Mutating a minibinder against a polyketide cyclase

The target was a polyketide cyclase from Actinomycetes.

Target sequence: MRPGLLARTARLLDGSLTLRAHGGVDAATAWRRYDELALWPRWAPHLRRVDSDAATLTAGGRGRVRGPFGVTARFAVVAVDHDRRRWTWRVRSGPLAVVLEHGVDRGPDGAGSRTWLTMRGPYPALLGYAPLAWWALHRLVSRPRLPGTAA

Starting binder sequence: SEEEEEEELLERLKERLRERQRAYLEGFFRRNPGISEEEKERMEEAYDEALEQVLNGVEEEVEEAAENSNPREQFAIYYALTAGELILLILI

A model of the two together, with the target as the first chain:
């Protein structure tokens, strides 16, 4: 039996999208920017505050991120692989839930870094978040020094 | 032919989605004036790539609908794809 119109449109709620950025920040430094949660507001332009039960990426760690205009999301870190520089988390804000997978690799000549983010969730949410997410990834790998905590 | 009609529908839906997503990105630039011109160029390239990933991901759903749908149902599928965009604009 072929699925009906409602079932077909419901599959649009289960999408996948990968974003990539590269820059001159070395891979170890880029990874530290993911690993130390206190650094997140210094490279992610949409994050004002991070509250977590752990200071670094820890499987099972939980917390909240707060953005401008009072936007709040809860998160749970699912997996962290420090050797491969990969990590996965779930983020939820109201009815929206997204699974995010990140990685860091060295650049092509061993200089600089590349980072990626694979998002799984409803396609409209993924497309809406994509410009902001990419901008954060770009800053993570391209800014040689992070700004102080911007208000 | 039936194959040509299905491809034309798919391309029209893709073009409508591209137009909406480009407008969204232009609005993003206006809301975030701190983005440099170099960053805008790179972001445009990255967003174009991301949009093609989405269009490829929805292509199977559109093709299935075209195979089994009369013209009225094809129109309904277009609305479903674009309605999610509107909901997202409200949330952001």

All structures, and all judgments of whether a mutation strengthened, weakened or preserved binding, were computed rather than measured.

Here is what Y47S+V54F did to the starting binder, the initial baseline: it sharply lowered predicted affinity. Binder Tyr47 had hydrogen-bonded to the backbone of target Leu127 and lain against Leu127, Ala130 and Pro131, while binder Val54 had touched target Tyr123 and Leu127. The new design could not be placed reliably on the target. Serine probably left a gap and phenylalanine may have crowded its site, but their effects could not be separated. Neither was kept.

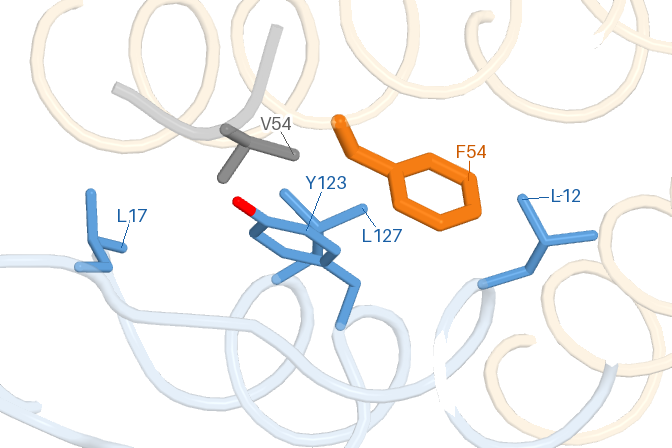
V54F, with the old side chain in gray, the new one in orange, and target Leu12, Leu17, Tyr123 and Leu127 in blue. These views use one predicted model apiece and draw its polar contacts as dashes; some don't hold up in repeat predictions, and the text doesn't count them.

Bearing E39K+L81I, the binder was predicted to bind much less strongly. Glu39, on its second helix, had hydrogen-bonded to target Trp135 and touched His138, whereas Leu81, on its third, had no steady partner. No trustworthy bound structure emerged. Lysine reverses the charge and cannot accept a hydrogen bond, making it the likelier culprit. The baseline stood.

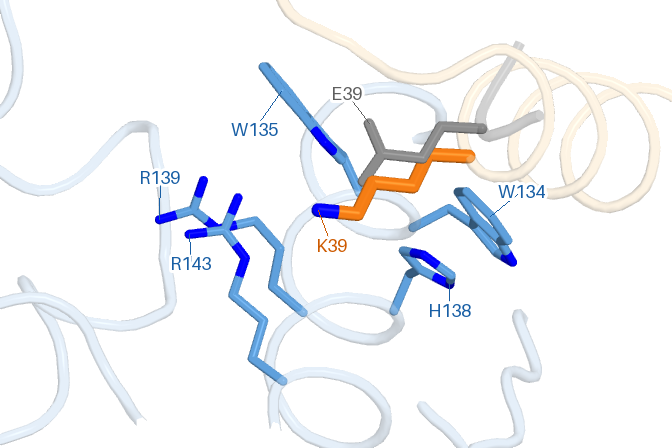
E39K, laid onto the earlier design's pose, with target Trp134, Trp135, His138, Arg139 and Arg143.

For A50E+A65I, the direction of predicted binding was steeply downward. Both positions lay on the binder's second helix, where Ala50 had rested against target Leu17 and Ala65 had made no lasting contact. The new placement was uncertain, but burying a carboxylate beside leucine would plausibly be costly. The pair was discarded.

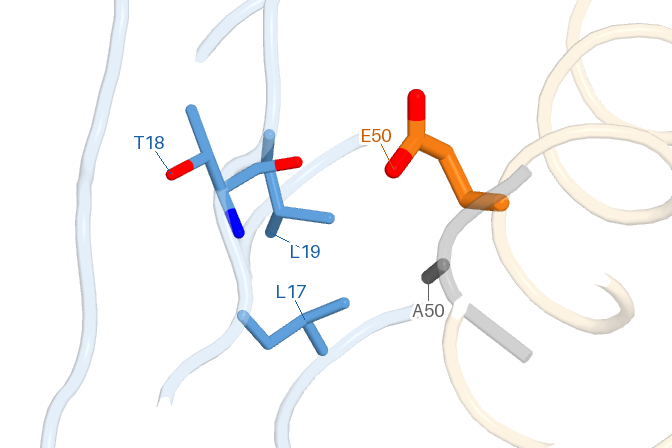
A50E beside target Leu17, Thr18 and Leu19.

What A50E+E73Q did was to lower predicted affinity greatly. Binder Glu73, on the third helix, had only grazed target Arg8, and again the complex could not be modelled with confidence. A similar loss with a different companion strengthened the suspicion that glutamate did not suit the spot facing target Leu17, although A50E was never tested alone. The baseline was unchanged.

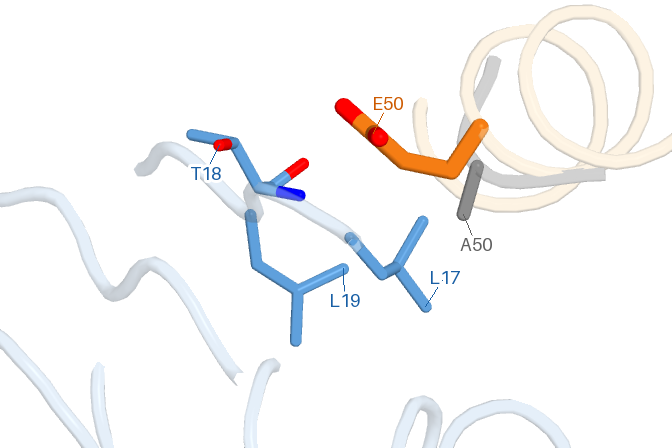
A50E, laid onto the earlier design's pose, with target Leu17, Thr18 and Leu19.

Carrying A46M+E85F, the binder was predicted to bind more strongly. On its second helix, Ala46 had touched only target Trp134, while Met46 also reached Leu19 and Ala130. On its third, Glu85 had merely brushed target Pro124, while Phe85 settled against Leu12 and Leu13. Both replacements plausibly buried more nonpolar surface, though neither could be credited alone.

The binder also shifted. Its Leu89 and Ile92 gained contact with target Pro124, its Leu88 left target Pro124 and Gly128, and its Gln21 drew back from target Leu127. This design became the baseline.

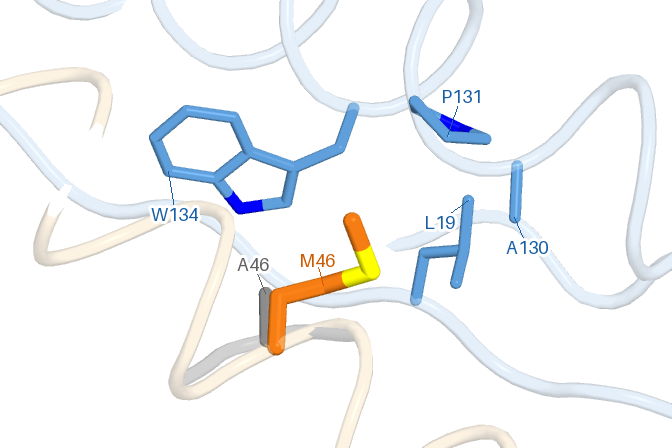
A46M among target Leu19, Ala130, Pro131 and Trp134.

With L25E+M43Q added, predicted binding moved sharply downward. Leu25, on the binder's first helix, had touched target Pro131, and Met43, on its second, had lain against target Trp134 and Trp135. The new contacts could not be established. Both mutations put polar groups where nonpolar side chains had covered target rings, probably making it harder to exclude water. Neither was retained.

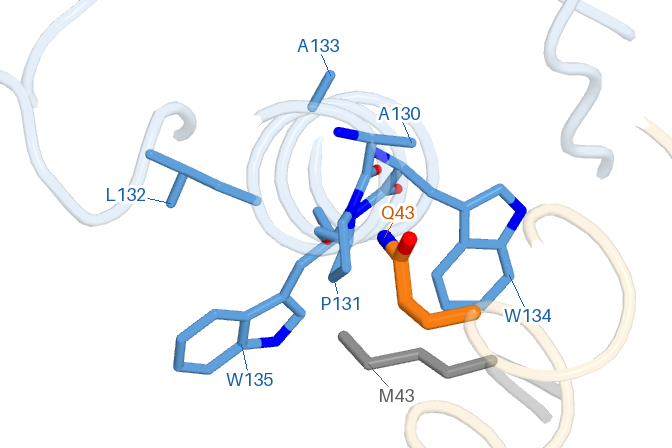
M43Q, laid onto the earlier design's pose, with target Ala130, Pro131, Leu132, Ala133, Trp134 and Trp135.

Here is what V54L+F85Y did: it greatly reduced predicted affinity. Binder Val54 had fitted against target Tyr123 and Leu127, and binder Phe85 against target Leu12 and Leu13. The design had no dependable bound arrangement. Leucine is longer than valine and branches differently, and tyrosine would bring a hydroxyl to a greasy patch, so either modest change could have spoiled the fit. The baseline held.

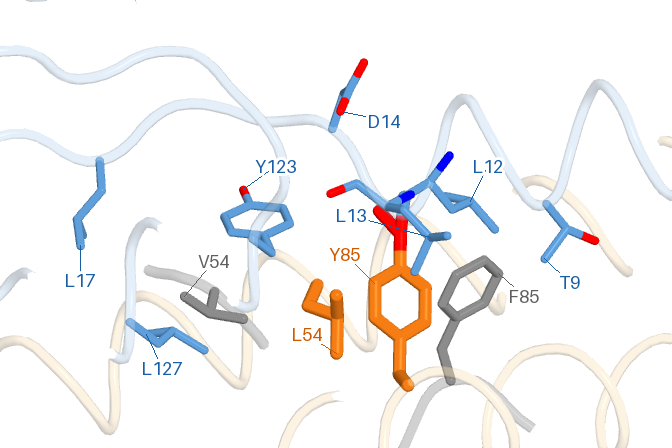
V54L+F85Y with target Thr9, Leu12, Leu13, Asp14, Leu17, Tyr123 and Leu127.

Bearing M46L+Y47F, the binder was expected to bind far less strongly. Its position on the target became uncertain. Phenylalanine lacks the hydroxyl with which binder Tyr47 had bonded to the backbone of target Leu127, and leucine may not have matched the reach of binder Met46 across target Leu19, Ala130 and Trp134. Either could explain the loss, and both were dropped.

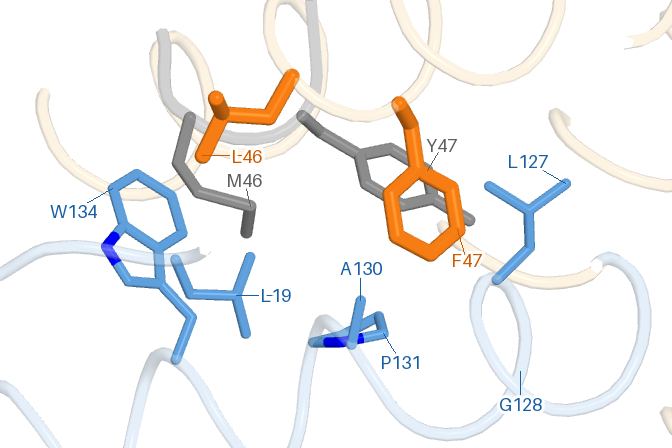
M46L+Y47F with target Leu19, Leu127, Gly128, Ala130, Pro131 and Trp134.

For G34Y+I35V, predicted binding showed no clear movement either way. In the loop between the binder's first and second helices, Tyr34 only skimmed target Trp135, as Gly34 had, and Val35 preserved the contact that Ile35 had made with that ring. The added aromatic bulk apparently found little to cover. The baseline was retained.

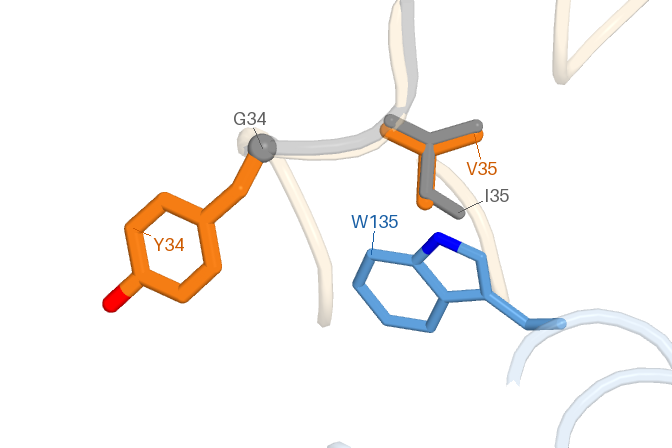
G34Y+I35V near target Trp135.

The effect of R42K+V58A was to leave predicted affinity about the same. Binder Arg42 had hydrogen-bonded to the backbone and side chain of target His22 and leaned on Trp134, and Lys42 kept only the tryptophan contact. Binder Val58 had touched target Tyr123, whereas Ala58 scarcely reached Leu12. The lost contacts did not explain the even result and may have contributed little. Neither mutation was carried forward.

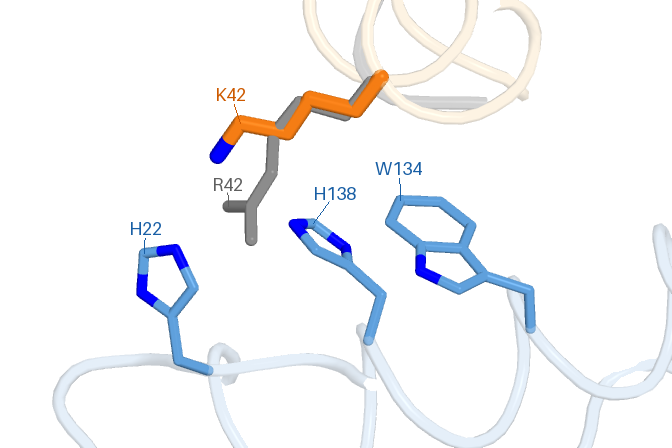
R42K with target His22, Trp134 and His138.

With V54K+L81K, the binder was predicted to hold the target much more weakly. No reliable complex was obtained. Binder Leu81 had lacked a steady contact, but binder Val54 had sat against target Tyr123 and Leu127, where a charged lysine would probably be poorly solvated. An effect of Lys81 on the binder's own fold could not be excluded. Both were set aside.

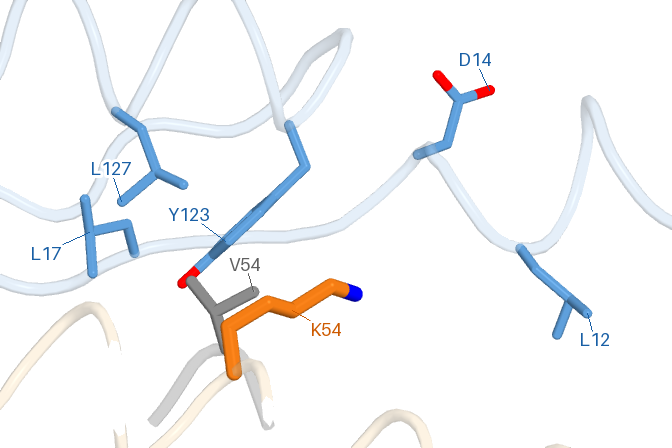
V54K with target Leu12, Asp14, Leu17, Tyr123 and Leu127.

Here is what N32F+V58M did to the binder: it raised predicted affinity. In the binder's loop, Asn32 had touched target Trp135, and Phe32 covered Leu132 as well. On the second helix, Met58 kept valine's contact with target Tyr123 and extended to Leu12. Larger nonpolar side chains thus seemed to bridge neighbouring patches, though their separate shares were unknown.

Elsewhere, binder Glu73 formed a salt bridge with target Arg2 and binder Ile77 met target Arg8, while binder Phe85 and Leu89 lost target Leu13 and Pro124, respectively. This design, which still carried A46M+E85F, became the baseline.

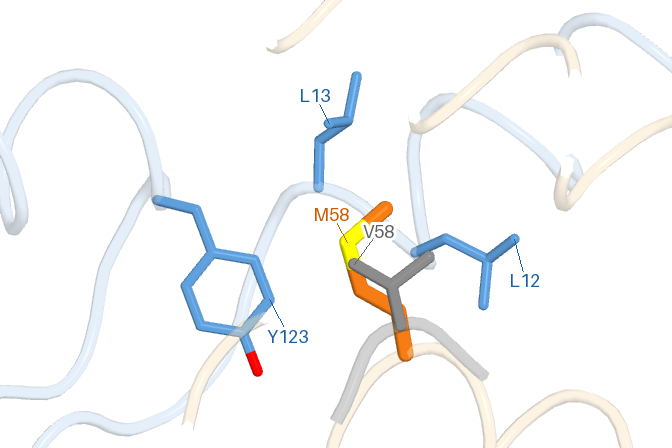
V58M with target Leu12, Leu13 and Tyr123.

For Q21M+V54A, the direction of predicted binding was downward. Binder Met21 made firmer contact with target Leu127 than Gln21 had, but shortening binder Val54 to alanine gave up Leu127 and kept only Tyr123. Binder Leu81 gained target Leu12, and binder Phe85 gained target Tyr123 and Pro124, while binder Met58 lost target Leu12 and the salt bridge to target Arg2 broke. The gains apparently did not repay the losses, and the baseline stayed.

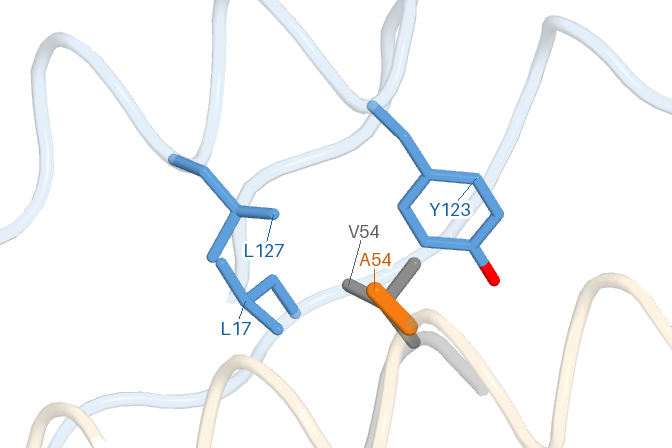
V54A with target Leu17, Tyr123 and Leu127.

Bearing A50L+V54A, the binder was predicted to bind less strongly. Its Leu50 touched target Leu19, where Ala50 had touched Leu17, and its Glu73 sat less closely against target Arg2. Binder Ala54 again kept target Tyr123 but missed Leu127, which suggested that alanine was too small for this site. The pair was not adopted.

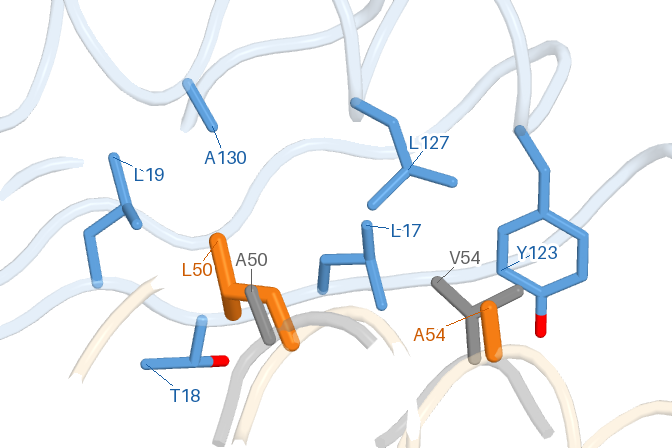
A50L+V54A with target Leu17, Thr18, Leu19, Tyr123, Leu127 and Ala130.

What A50L+E61P did was to cut predicted affinity severely. Binder Leu50 reached both target Leu17 and Leu19, while binder Pro61 exchanged the contact of Glu61 with target Leu12 for a backbone hydrogen bond to Arg11. The binder shifted, its Gln53 losing target Leu17 and a hydrogen bond to the Thr18 backbone, and its Met58 losing target Tyr123. Proline may have distorted the second helix, or leucine may have pushed it off the target strand. Neither was kept.

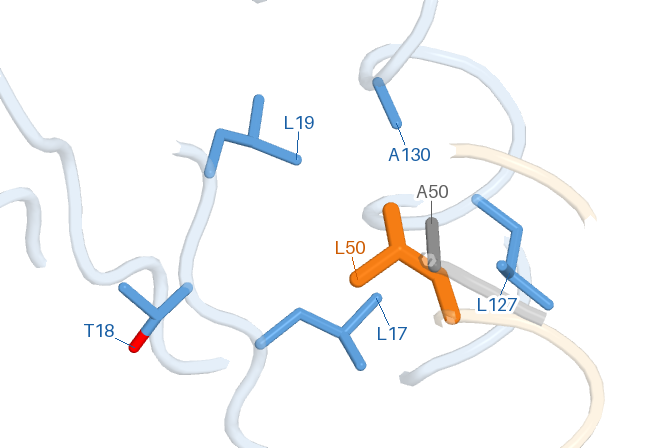
A50L with target Leu17, Thr18, Leu19, Leu127 and Ala130.

With E39R+A50V, predicted binding went downward. Binder Glu39 had hydrogen-bonded to target His138 in the baseline, and Arg39 touched that histidine without the bond. Binder Val50 kept alanine's contact with target Leu17, and binder Phe28 gained target Trp135. The lost bond and reversed charge offered an explanation consistent with E39K, although valine's bulk may also have mattered. The baseline remained.

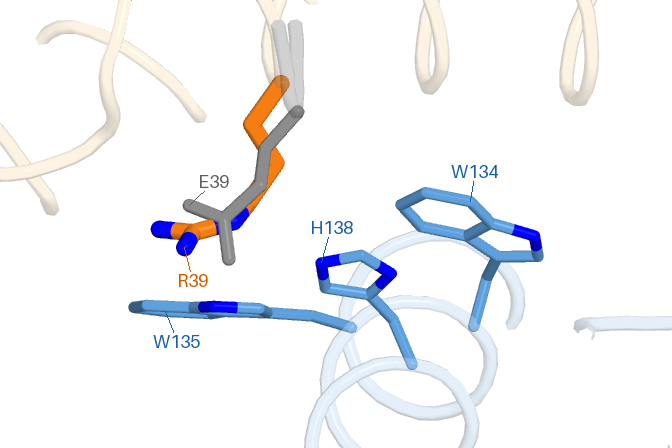
E39R with target Trp134, Trp135 and His138.

The best design overall carried N32F+A46M+V58M+E85F. Its interface was modelled with confidence, and it was predicted to bind far better than the starting binder.

Final sequence: SEEEEEEELLERLKERLRERQRAYLEGFFRRFPGISEEEKERMEEMYDEALEQVLNGMEEEVEEAAENSNPREQFAIYYALTAGFLILLILI

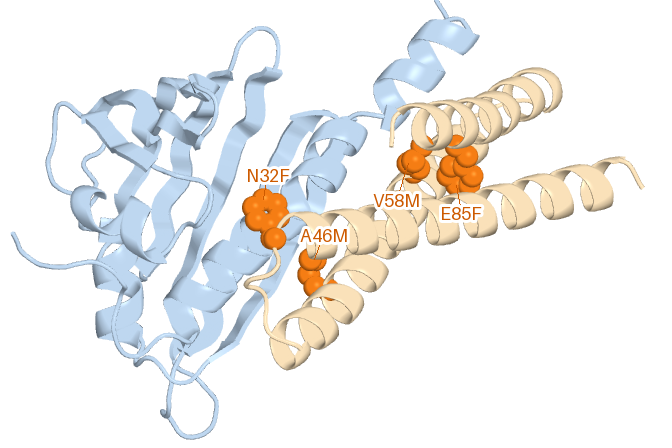
The whole final complex, with the target in pale blue, the binder in pale orange, and the side chains that differ from the start as orange spheres.

Against this target, the predictions favored a broad nonpolar face centred on the binder's second helix. Its middle appeared to need precise shapes: tyrosine at 47 to bond to the backbone of target Leu127, alanine at 50 against target Leu17, and valine at 54 against target Tyr123 and Leu127. Nonpolar Leu25 and Met43 of the binder covered target Pro131, Trp134 and Trp135, while binder Glu39, Gln53 and Glu73 made polar links to target His138, Thr18 and Arg2, respectively.

The predicted gains came with larger hydrophobic side chains around that middle: phenylalanine at binder position 32 over target Leu132 and Trp135, methionine at 46 across target Leu19 and Trp134, and methionine at 58 across target Leu12 and Tyr123. Binder Phe85 also arrived with a gain, but had no steady target contact in the final model. Binder positions 34, 35 and 42 tolerated the changes tried, and 58 tolerated alanine.

The predictions disfavored designs with a positive charge at binder position 39, polar residues at 25 and 43, anything larger than alanine at 50, replacements for Tyr47 or Val54, or proline at 61. Because every design changed two positions at once, each of these preferences remained an inference.